# Fitting a minibinder to a Chloroflexota hydrolase

The surface this binder covers on L-2-amino-thiazoline-4-carboxylic acid hydrolase, from Chloroflexota, combines strands, loops and parts of helices. Its strands carry glutamates alongside leucine, isoleucine and tyrosine, while the loops and helices add further acidic and nonpolar side chains.

Target sequence: MSRIGERRRRLALRFPFAKAVEKFRSVCLKRDDYDPATTFVWGQMMAMGVLRILEAVEKRFGADGQEVCRRAINDLGREVFLDMAADVDIPADLSGIEVASLIASWINEVLYASIEEPFIRSEDEAGFHILYCPHQDVYRPFDCRVQRYFVEGIMQAARELWGERGKFDAFFHYSIPQGHDTCLFEMKTGRGETDAWRQYSEELQRRALERIKHGKREKGWWR

Starting minibinder, 88 residues: MSKQQKRIEEYIIREAKEKGLSKEKVLKIKRLIKELFEKDSGSPIEGKFIFFILKLLLEEIRDIASGKESSEGYNNISELVEKYLKES

Folding the sequences together gives this model.
Amino acid sequence: MSRIGERRRRLALRFPFAKAVEKFRSVCLKRDDYDPATTFVWGQMMAMGVLRILEAVEKRFGADGQEVCRRAINDLGREVFLDMAADVDIPADLSGIEVASLIASWINEVLYASIEEPFIRSEDEAGFHILYCPHQDVYRPFDCRVQRYFVEGIMQAARELWGERGKFDAFFHYSIPQGHDTCLFEMKTGRGETDAWRQYSEELQRRALERIKHGKREKGWWR
Amino acid sequence: MSKQQKRIEEYIIREAKEKGLSKEKVLKIKRLIKELFEKDSGSPIEGKFIFFILKLLLEEIRDIASGKESSEGYNNISELVEKYLKES
């Protein structure tokens, strides 16, 4: 059994908005006439809606618009994680990498709806491959910034809740929209004080934004 | 099967073996995964449903290893997969 699996069982992970989720499960999901395609379609439409709004704001206002979008998504990630951790006790005997692994597990289980393969390399480094992302055939490489901004908010929340034990640095090495077979995400113990996505240089971000301003989406996912 | 599909199959089977599922259950899971991936999908949305079903299956496999002999969730997901395959 992997170290991640055992650590997960020591904590009762919950969906955010637990009361509402439990009510939805007890009322909606048990109905014979409930079609789960409705929830799936709604999720896809919301993801596209967010991306369309981000692109419109960024196209209209450039880097300033991008920063507004980033902060808004940061705030959402922070609020969701604080909600998720409101009733969770983290054992005092966990290391920084174990905390980072639990954060990654919550991100993937609750927010990403992906299939992932987790790993631990050392007491100071863990991560995962994303083997399937529901957005992989809709997102261009830069569109993954939505998840990156969300993770920045999660890092903020972890530091707020757990102090030094919640500090980690996150690295996205590559992604399926970039043409790779998986996404590779790593976490390392560290300061956790800065933009987790600094691997995107100002130049890379500027070029990506220019492509949004002058490019068009090549196809829709809804077909 | 695509390269991505094969990687996902290999991962799910590895998880099932590492969690101690019987040889019979592992073989059944492998069959279900192959049949799901071989189903001709005419739309991106159907393909996403297949991956979503596989994610649910993986989560139930993980729950079995938590000490549950036979989770109702695993049995329900297996039956749902069989039903989906028959309707196609």
């Amino acid at each position: 059994m992997s170290r991640i699996g055992e650590r997960r069982r020591r904590l009762a992970l919950r969906f955010p908005f637990a009361k509402a989720v439990e009510k939805f499960r007890s009322v909606c999901l048990k109905r014979d006439d409930y079609d789960p395609a409705t929830t799936f379609v709604w999720g896809q439409m919301m993801a596209m809606g967010v991306l369309r709004i981000l692109e419109a704001v960024e196209k209209r206002f450039g880097a300033d618009g991008q920063e507004v979008c980033r902060r808004a998504i940061n705030d959402l990630g922070r609020e969701v994680f604080l909600d998720m951790a409101a009733d969770v006790d983290i054992p005092a005997d966990l290391s920084g990498i174990e905390v980072a692994s639990l954060i990654a597990s919550w991100i993937n289980e609750v927010l990403y709806a992906s299939i992932e393969e987790p790993f631990i390399r050392s007491e100071d480094e863990a991560g995962f491959h994303i083997l399937y992302c529901p957005h992989q055939d809709v997102y261009r490489p830069f569109d993954c910034r939505v998840q990156r901004y969300f993770v920045e908010g999660i890092m903020q929340a972890a530091r707020e809740l757990w102090g030094e034990r919640g500090k980690f640095d996150a690295f996205f090495h590559y992604s399926i929209p970039q043409g790779h077979d998986t996404c590779l995400f790593e976490m390392k113990t560290g300061r956790g004080e800065t933009d987790a996505w600094r691997q995107y240089s100002e130049e890379l971000q500027r070029r990506a934004l220019e492509r949004i301003k002058h490019g068009k989406r090549e196809k829709g996912w809804w077909r | 099967m695509s390269k991505q599909q094969k990687r996902i199959e290999e991962y799910i089977i590895r998880e099932a073996k590492e969690k101690g599922l019987s040889k019979e259950k592992v073989l059944k899971i492998k069959r279900l995964i192959k049949e799901l991936f071989e189903k001709d999908s005419g739309s991106p949305i159907e393909g996403k449903f297949i991956f979503f079903i596989l994610k649910l299956l993986l989560e139930e496999i993980r729950d079995i290893a938590s000490g549950k002999e036979s989770s109702e969730g695993y049995n329900n997901i297996s039956e749902l997969v069989e039903k989906y395959l028959k309707e196609s």

Every structure and binding outcome here comes from computation rather than experiment.

At the outset, binder helix 1 lies against target Glu117 and Leu131, while helix 3 touches target Phe40, Ile115 and Tyr132. Each round makes substitutions in the working design, meaning the best binder so far, and is judged against it.

## Helix 1 and the ends of helix 3

Round 1. How does Gln4Leu + Pro44Gln + Phe52Met alter recognition of the target?

Prediction: Recognition worsens sharply, and the starting design stays.

Binder Gln4 hydrogen-bonds to target Gln136 and the Leu131 backbone, whereas binder Pro44 and Phe52 make little or no contact. Leucine's side chain cannot form those bonds, a plausible cause, though the variant has no reliable bound model to inspect.

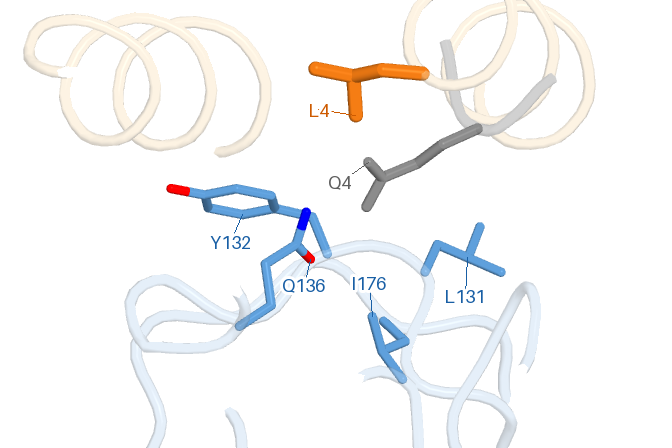
Gln4Leu overlaid on the earlier pose, with the old side chain gray, the new one orange, and target residues including Leu131 and Gln136 blue. The close-ups each come from a single predicted structure, whose polar contacts are dashed; the text goes by what most predictions agree on, which may be fewer bonds.

Round 2. What's the binding verdict on Lys19Asn + Lys48Pro?

Prediction: Indifferent, with no real change, so neither is kept.

Binder Lys48, in helix 3, hydrogen-bonds to target Gln44 and the Pro134 backbone. Proline gives these up but still rests against target Phe40 as the binder shifts. Binder Asn19 only grazes target Arg3. The lysine's hydrogen bonds appear dispensable.

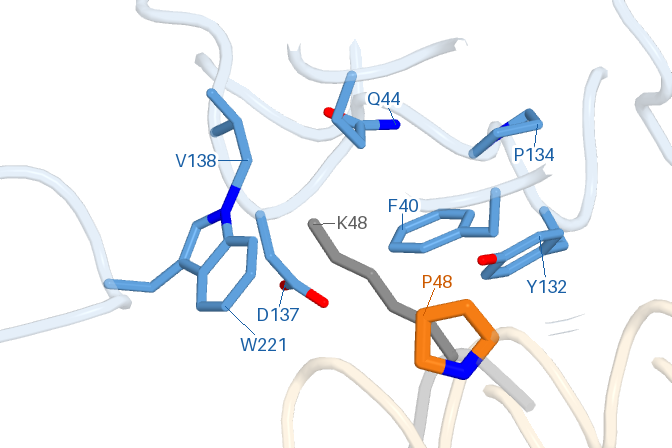
Lys48Pro with target Phe40, Gln44 and Pro134.

Round 3. Would switching to Ile8Val + Glu59Leu improve our hit?

Prediction: Yes, an improvement, and both join the working design.

Binder Val8 preserves helix 1's contact with target Leu131. In helix 3, Leu59 settles against target Glu109, where Glu59 had no lasting contact, and binder Lys55 gains a salt bridge to target Glu116. Removing a negative charge near these glutamates probably helps, although valine may contribute.

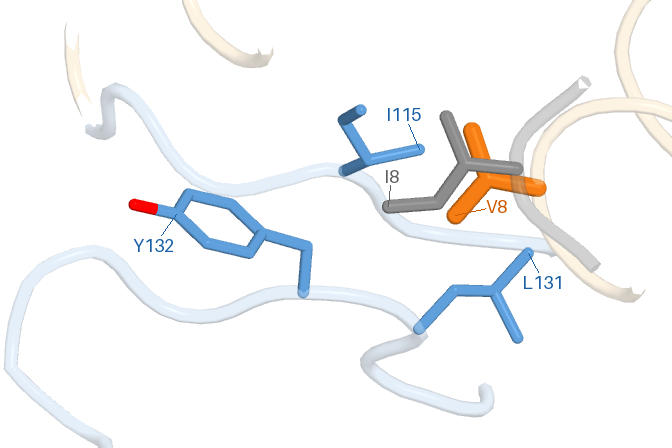
Ile8Val with target Ile115, Leu131 and Tyr132.

Round 4. What does Lys19Asp + Lys48Met do to recognition?

Prediction: Recognition worsens, and the pair is dropped.

Binder Lys48 touches the target only lightly in the current model, while Met48 nestles against target Phe40, Gln44, Pro134 and Trp221. Binder Asp19 newly meets target Ser2. Although binder Gln4 loses target Tyr132, the contacts do not clearly explain the decline.

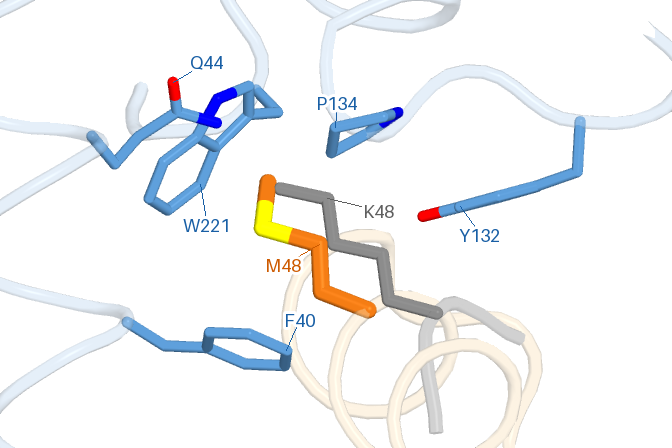
Lys48Met with target Phe40, Gln44, Pro134 and Trp221.

Round 5. What's the verdict on Val8Ile + Ser43Thr + Leu59Glu?

Prediction: Unfavorable, with weaker binding expected, so the working design stands.

Binder position 8 touches target Leu131 either way, and loop position 43 stays off the target. Binder Glu59, however, replaces leucine's packing with a negative charge beside target Glu109, and binder Lys55 loses its salt bridge. Repulsion is the likeliest explanation.

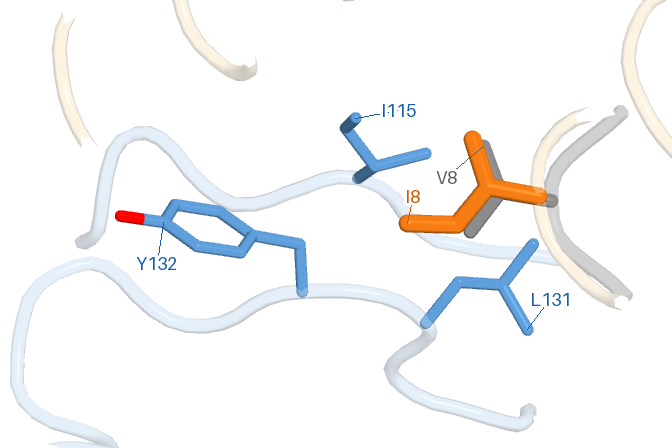
Val8Ile with target Ile115, Leu131 and Tyr132.

Round 6. Would Lys3Arg + Lys48Ser + Asp63Pro give us a better hit?

Prediction: No, it's a lateral change, and none is adopted.

Binder Arg3 turns a glancing contact with target Asp181 into a salt bridge. Binder Ser48 trades lysine's light contacts for a backbone hydrogen bond to target Tyr132, and binder Pro63 newly brushes target Arg8 and Glu109. These additions bring no evident net benefit.

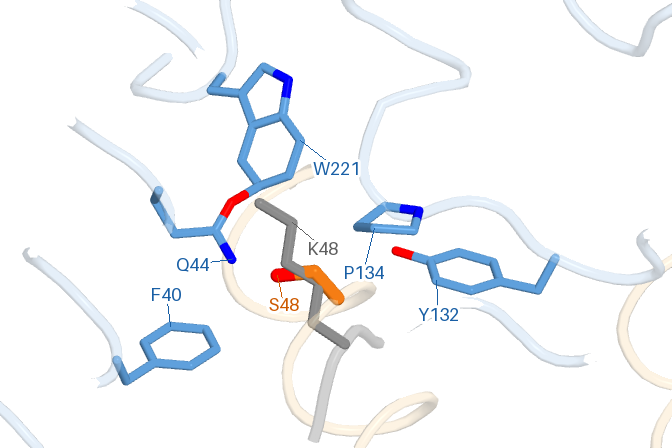
Lys48Ser with target Phe40, Tyr132 and Pro134.

## The target's acidic strand and its neighbours

Round 7. How does Tyr11Gly + Arg62Asp affect recognition?

Prediction: Recognition becomes far worse, and both are discarded.

Binder Tyr11 lies across target Glu117 and Leu131 and hydrogen-bonds to the Glu116 backbone. Binder Arg62 sits against target Arg8 despite their like charges. The variant cannot be placed with confidence. Glycine removes the aromatic ring, and aspartate brings negative charge toward an acidic region, so either could be responsible.

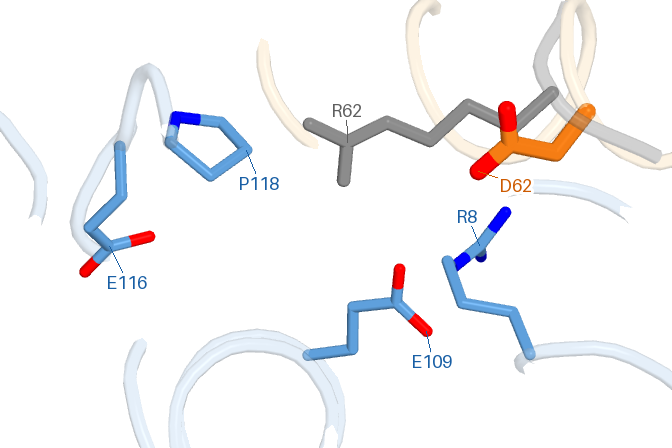
Arg62Asp overlaid on the earlier pose, with target Arg8, Glu109 and Glu116.

Round 8. Where does Phe49Tyr + Phe52Tyr + Ile53Leu leave binding?

Prediction: Favorable, with stronger modelled binding, and all three carry forward.

In binder helix 3, position 49 loses a faint touch on target Phe40, position 52 still skims target Ala113, and position 53 remains out of contact. Nothing in these contacts accounts for the gain.

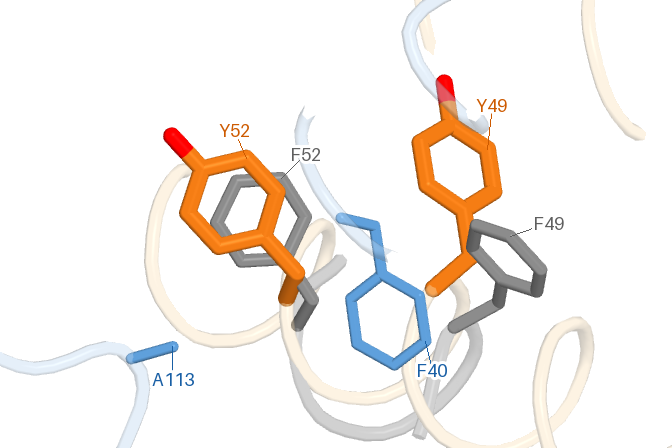
Phe49Tyr + Phe52Tyr with target Phe40 and Ala113.

Round 9. Would adopting Tyr11Glu + Leu58Ile improve the hit?

Prediction: No, a large setback, so the working design is unchanged.

Binder Tyr11 covers target Glu117 and Leu131, while binder Leu58 only just reaches target Ile115. No dependable pose emerges for the variant. Glutamate may be repelled here, but the similar result with glycine suggests that losing tyrosine is the shared problem. Neither round tests that alone.

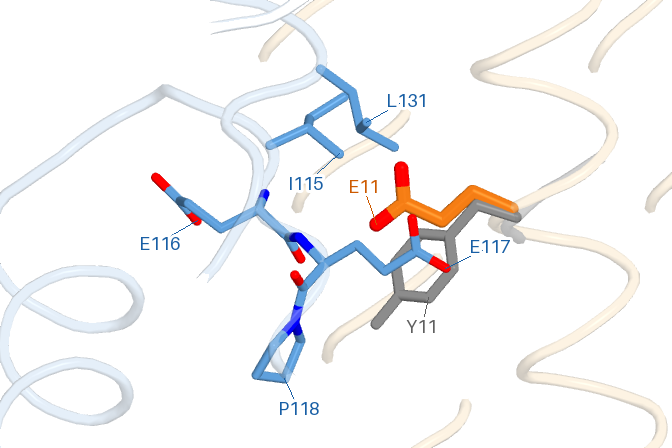
Tyr11Glu overlaid on the earlier pose, with target Glu116, Glu117 and Leu131.

Round 10. How does recognition respond to Tyr52Leu + Leu59Glu?

Prediction: It worsens, and neither substitution stays.

Binder Leu52 loses tyrosine's light contact with target Ala113. Binder Glu59 again puts like charge beside target Glu109 in place of leucine's packing. The echo of round 5 points toward the glutamate.

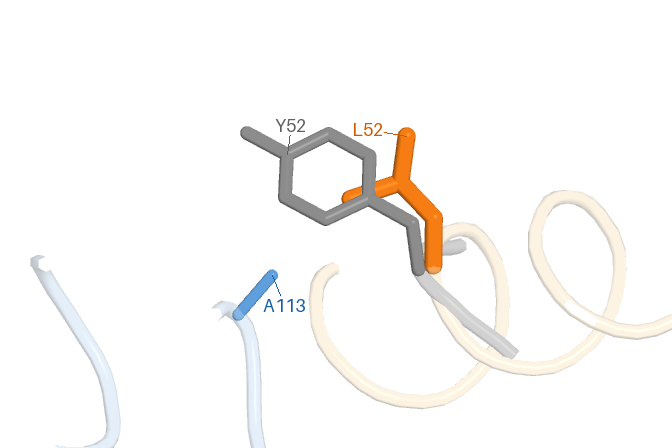
Tyr52Leu with target Ala113.

## Helix 3 beside target Phe40 and Tyr132

Round 11. What's the binding verdict on Arg7His + Lys48Tyr + Arg62Lys?

Prediction: Unfavorable, with weaker computed binding, so the variant is set aside.

Binder Arg7 forms a salt bridge with target Glu117 and touches Leu131; histidine meets target Thr182 instead. Binder Tyr48 exchanges a hydrogen bond for packing against target Phe40 and Pro134, while binder position 62 leaves target Arg8 and grazes Arg9. The binder shifts, and its Lys3 loses the salt bridge to target Asp181. The lost charge pairs may outweigh the new packing.

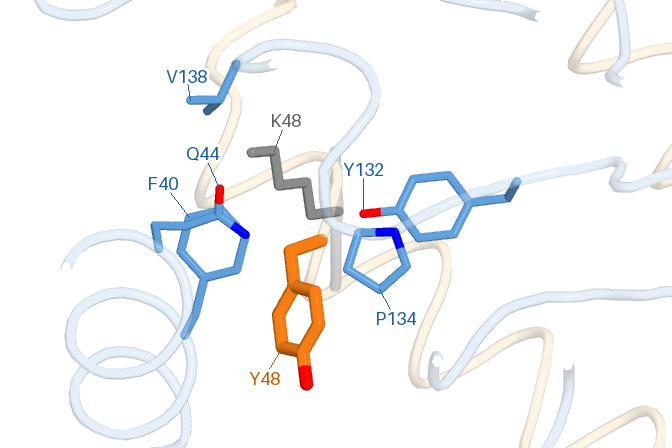
Lys48Tyr with target Phe40, Tyr132 and Pro134.

Round 12. Would Lys48Ala + Leu54Ala improve on the working design?

Prediction: No, it's a sideways step and is not retained.

Binder Ala48 gives up lysine's hydrogen bond to target Pro134, but touches target Phe40 and bonds through its backbone to Tyr132. Binder Ala54 loses a marginal contact with target Ile115. As the pose moves, binder Arg7 switches its salt bridge from target Glu117 to Asp181. Gains and losses seem to cancel.

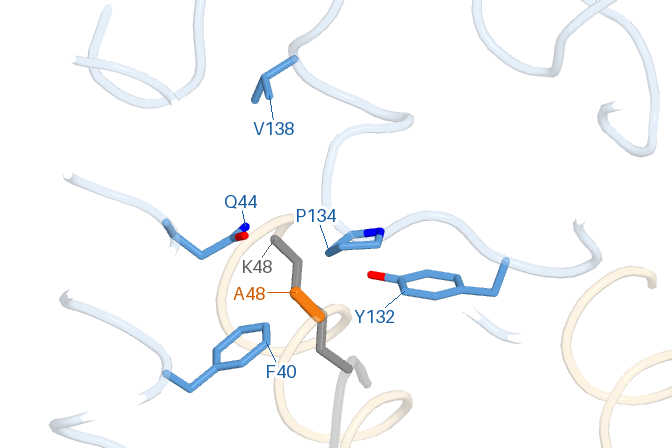
Lys48Ala with target Phe40, Tyr132 and Pro134.

Round 13. How does Gly47Lys + Lys48Pro change recognition?

Prediction: Recognition improves, and both enter the working design.

Where glycine made no stable contact, binder Lys47 lies along target Tyr132 and forms a salt bridge with Asp137. Lysine suits this spot, offering a hydrocarbon stem for the ring and a positive tip for the acid. Binder Pro48 trades the bond to target Pro134 for packing against Phe40. Since proline accompanied no gain in round 2, Lys47 is the likelier contributor, though it is never tested alone.

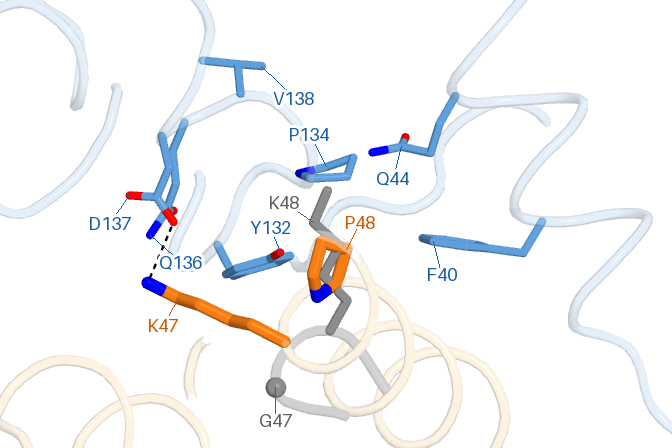
Gly47Lys + Lys48Pro with target Phe40, Tyr132 and Asp137.

## Along helix 3 toward target Glu109

Round 14. What's the verdict on Pro48Ala + Leu59Glu?

Prediction: Unfavorable, with weaker binding expected, so binder Pro48 and Leu59 remain.

Alanine keeps proline's contact with target Phe40. Binder Glu59 hardly reaches target Glu109, against which leucine rested, and binder Lys55 again loses its salt bridge to target Glu116. Position 59 is the stronger suspect, though losing proline's rigidity could also matter.

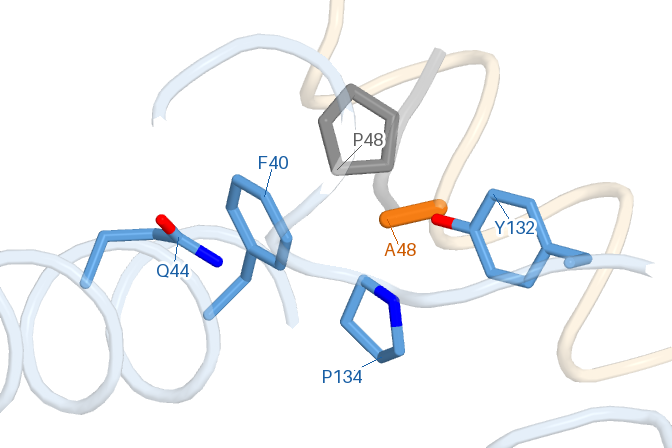
Pro48Ala with target Phe40, Gln44 and Tyr132.

Round 15. Would swapping in Glu60Lys + Arg62His + Leu80Glu improve our hit?

Prediction: No, a setback, and none is kept.

Binder Arg62 now forms a salt bridge with target Glu109 and hydrogen-bonds to the Glu116 backbone. Histidine, shorter and mostly neutral, manages only a hydrogen bond to Glu109, which may explain the loss. Binder positions 60 and 80 stay off the target, although replacing Leu80 could disturb the binder's fold.

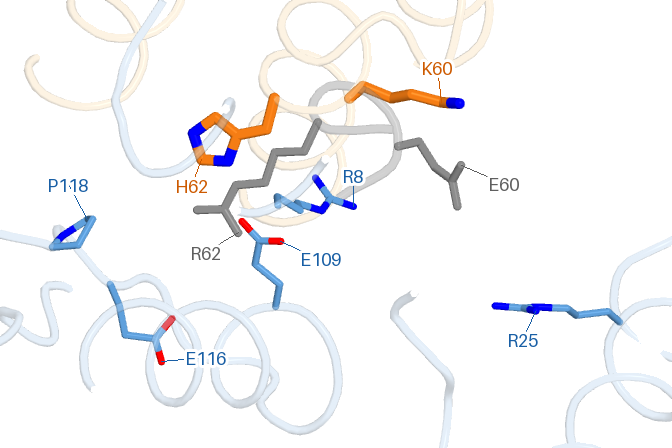
Glu60Lys + Arg62His with target Arg8, Glu109 and Glu116.

## The whole interface

The best design overall comes from round 13. It carries Ile8Val + Gly47Lys + Lys48Pro + Phe49Tyr + Phe52Tyr + Ile53Leu + Glu59Leu, is predicted to be far better than the start, and has a confidently modelled interface.

Final sequence: MSKQQKRVEEYIIREAKEKGLSKEKVLKIKRLIKELFEKDSGSPIEKPYIFYLLKLLLLEIRDIASGKESSEGYNNISELVEKYLKES

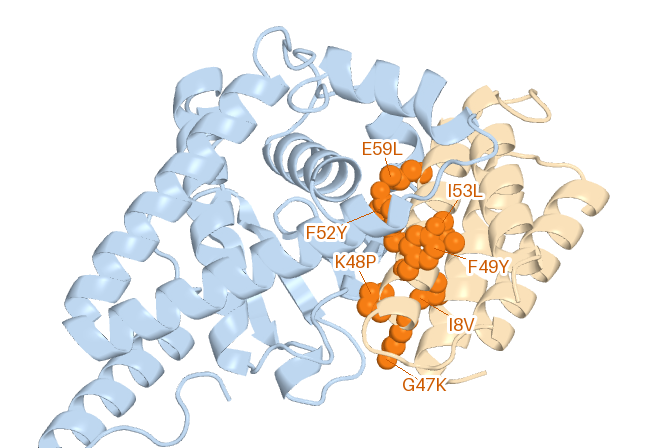
The final complex, with the target pale blue, the binder pale orange, and side chains that differ from the start as orange spheres.

On binder helix 1, the predictions favor keeping Tyr11 against target Glu117 and Leu131, and Gln4 hydrogen-bonded to target Gln136 and the Leu131 backbone. Every large setback removes one of these two, always alongside other substitutions. Nonpolar Val8 also covers target Leu131, while positive side chains meet the acids: binder Lys3 pairs with target Asp181, and binder Arg7 and Arg14 with target Glu117.

On helix 3, they favor long positive side chains at binder positions 47, 55 and 62, reaching target Asp137, Glu116 and Glu109 respectively, with uncharged leucine at 59. Binder aromatics Tyr49, Phe51 and Tyr52 rest on target Pro36, Tyr132 and Ala113 in the final model. Position 48 tolerates compact residues, with proline beside Lys47 in the best design.

The predictions argue against glutamate at binder position 59 and, more tentatively, methionine or tyrosine at 48 and replacements for Arg7 or Arg62. Overall, they favor a binder that covers the target's nonpolar side chains, hydrogen-bonds to its exposed backbone and keeps negative charge away from its acids.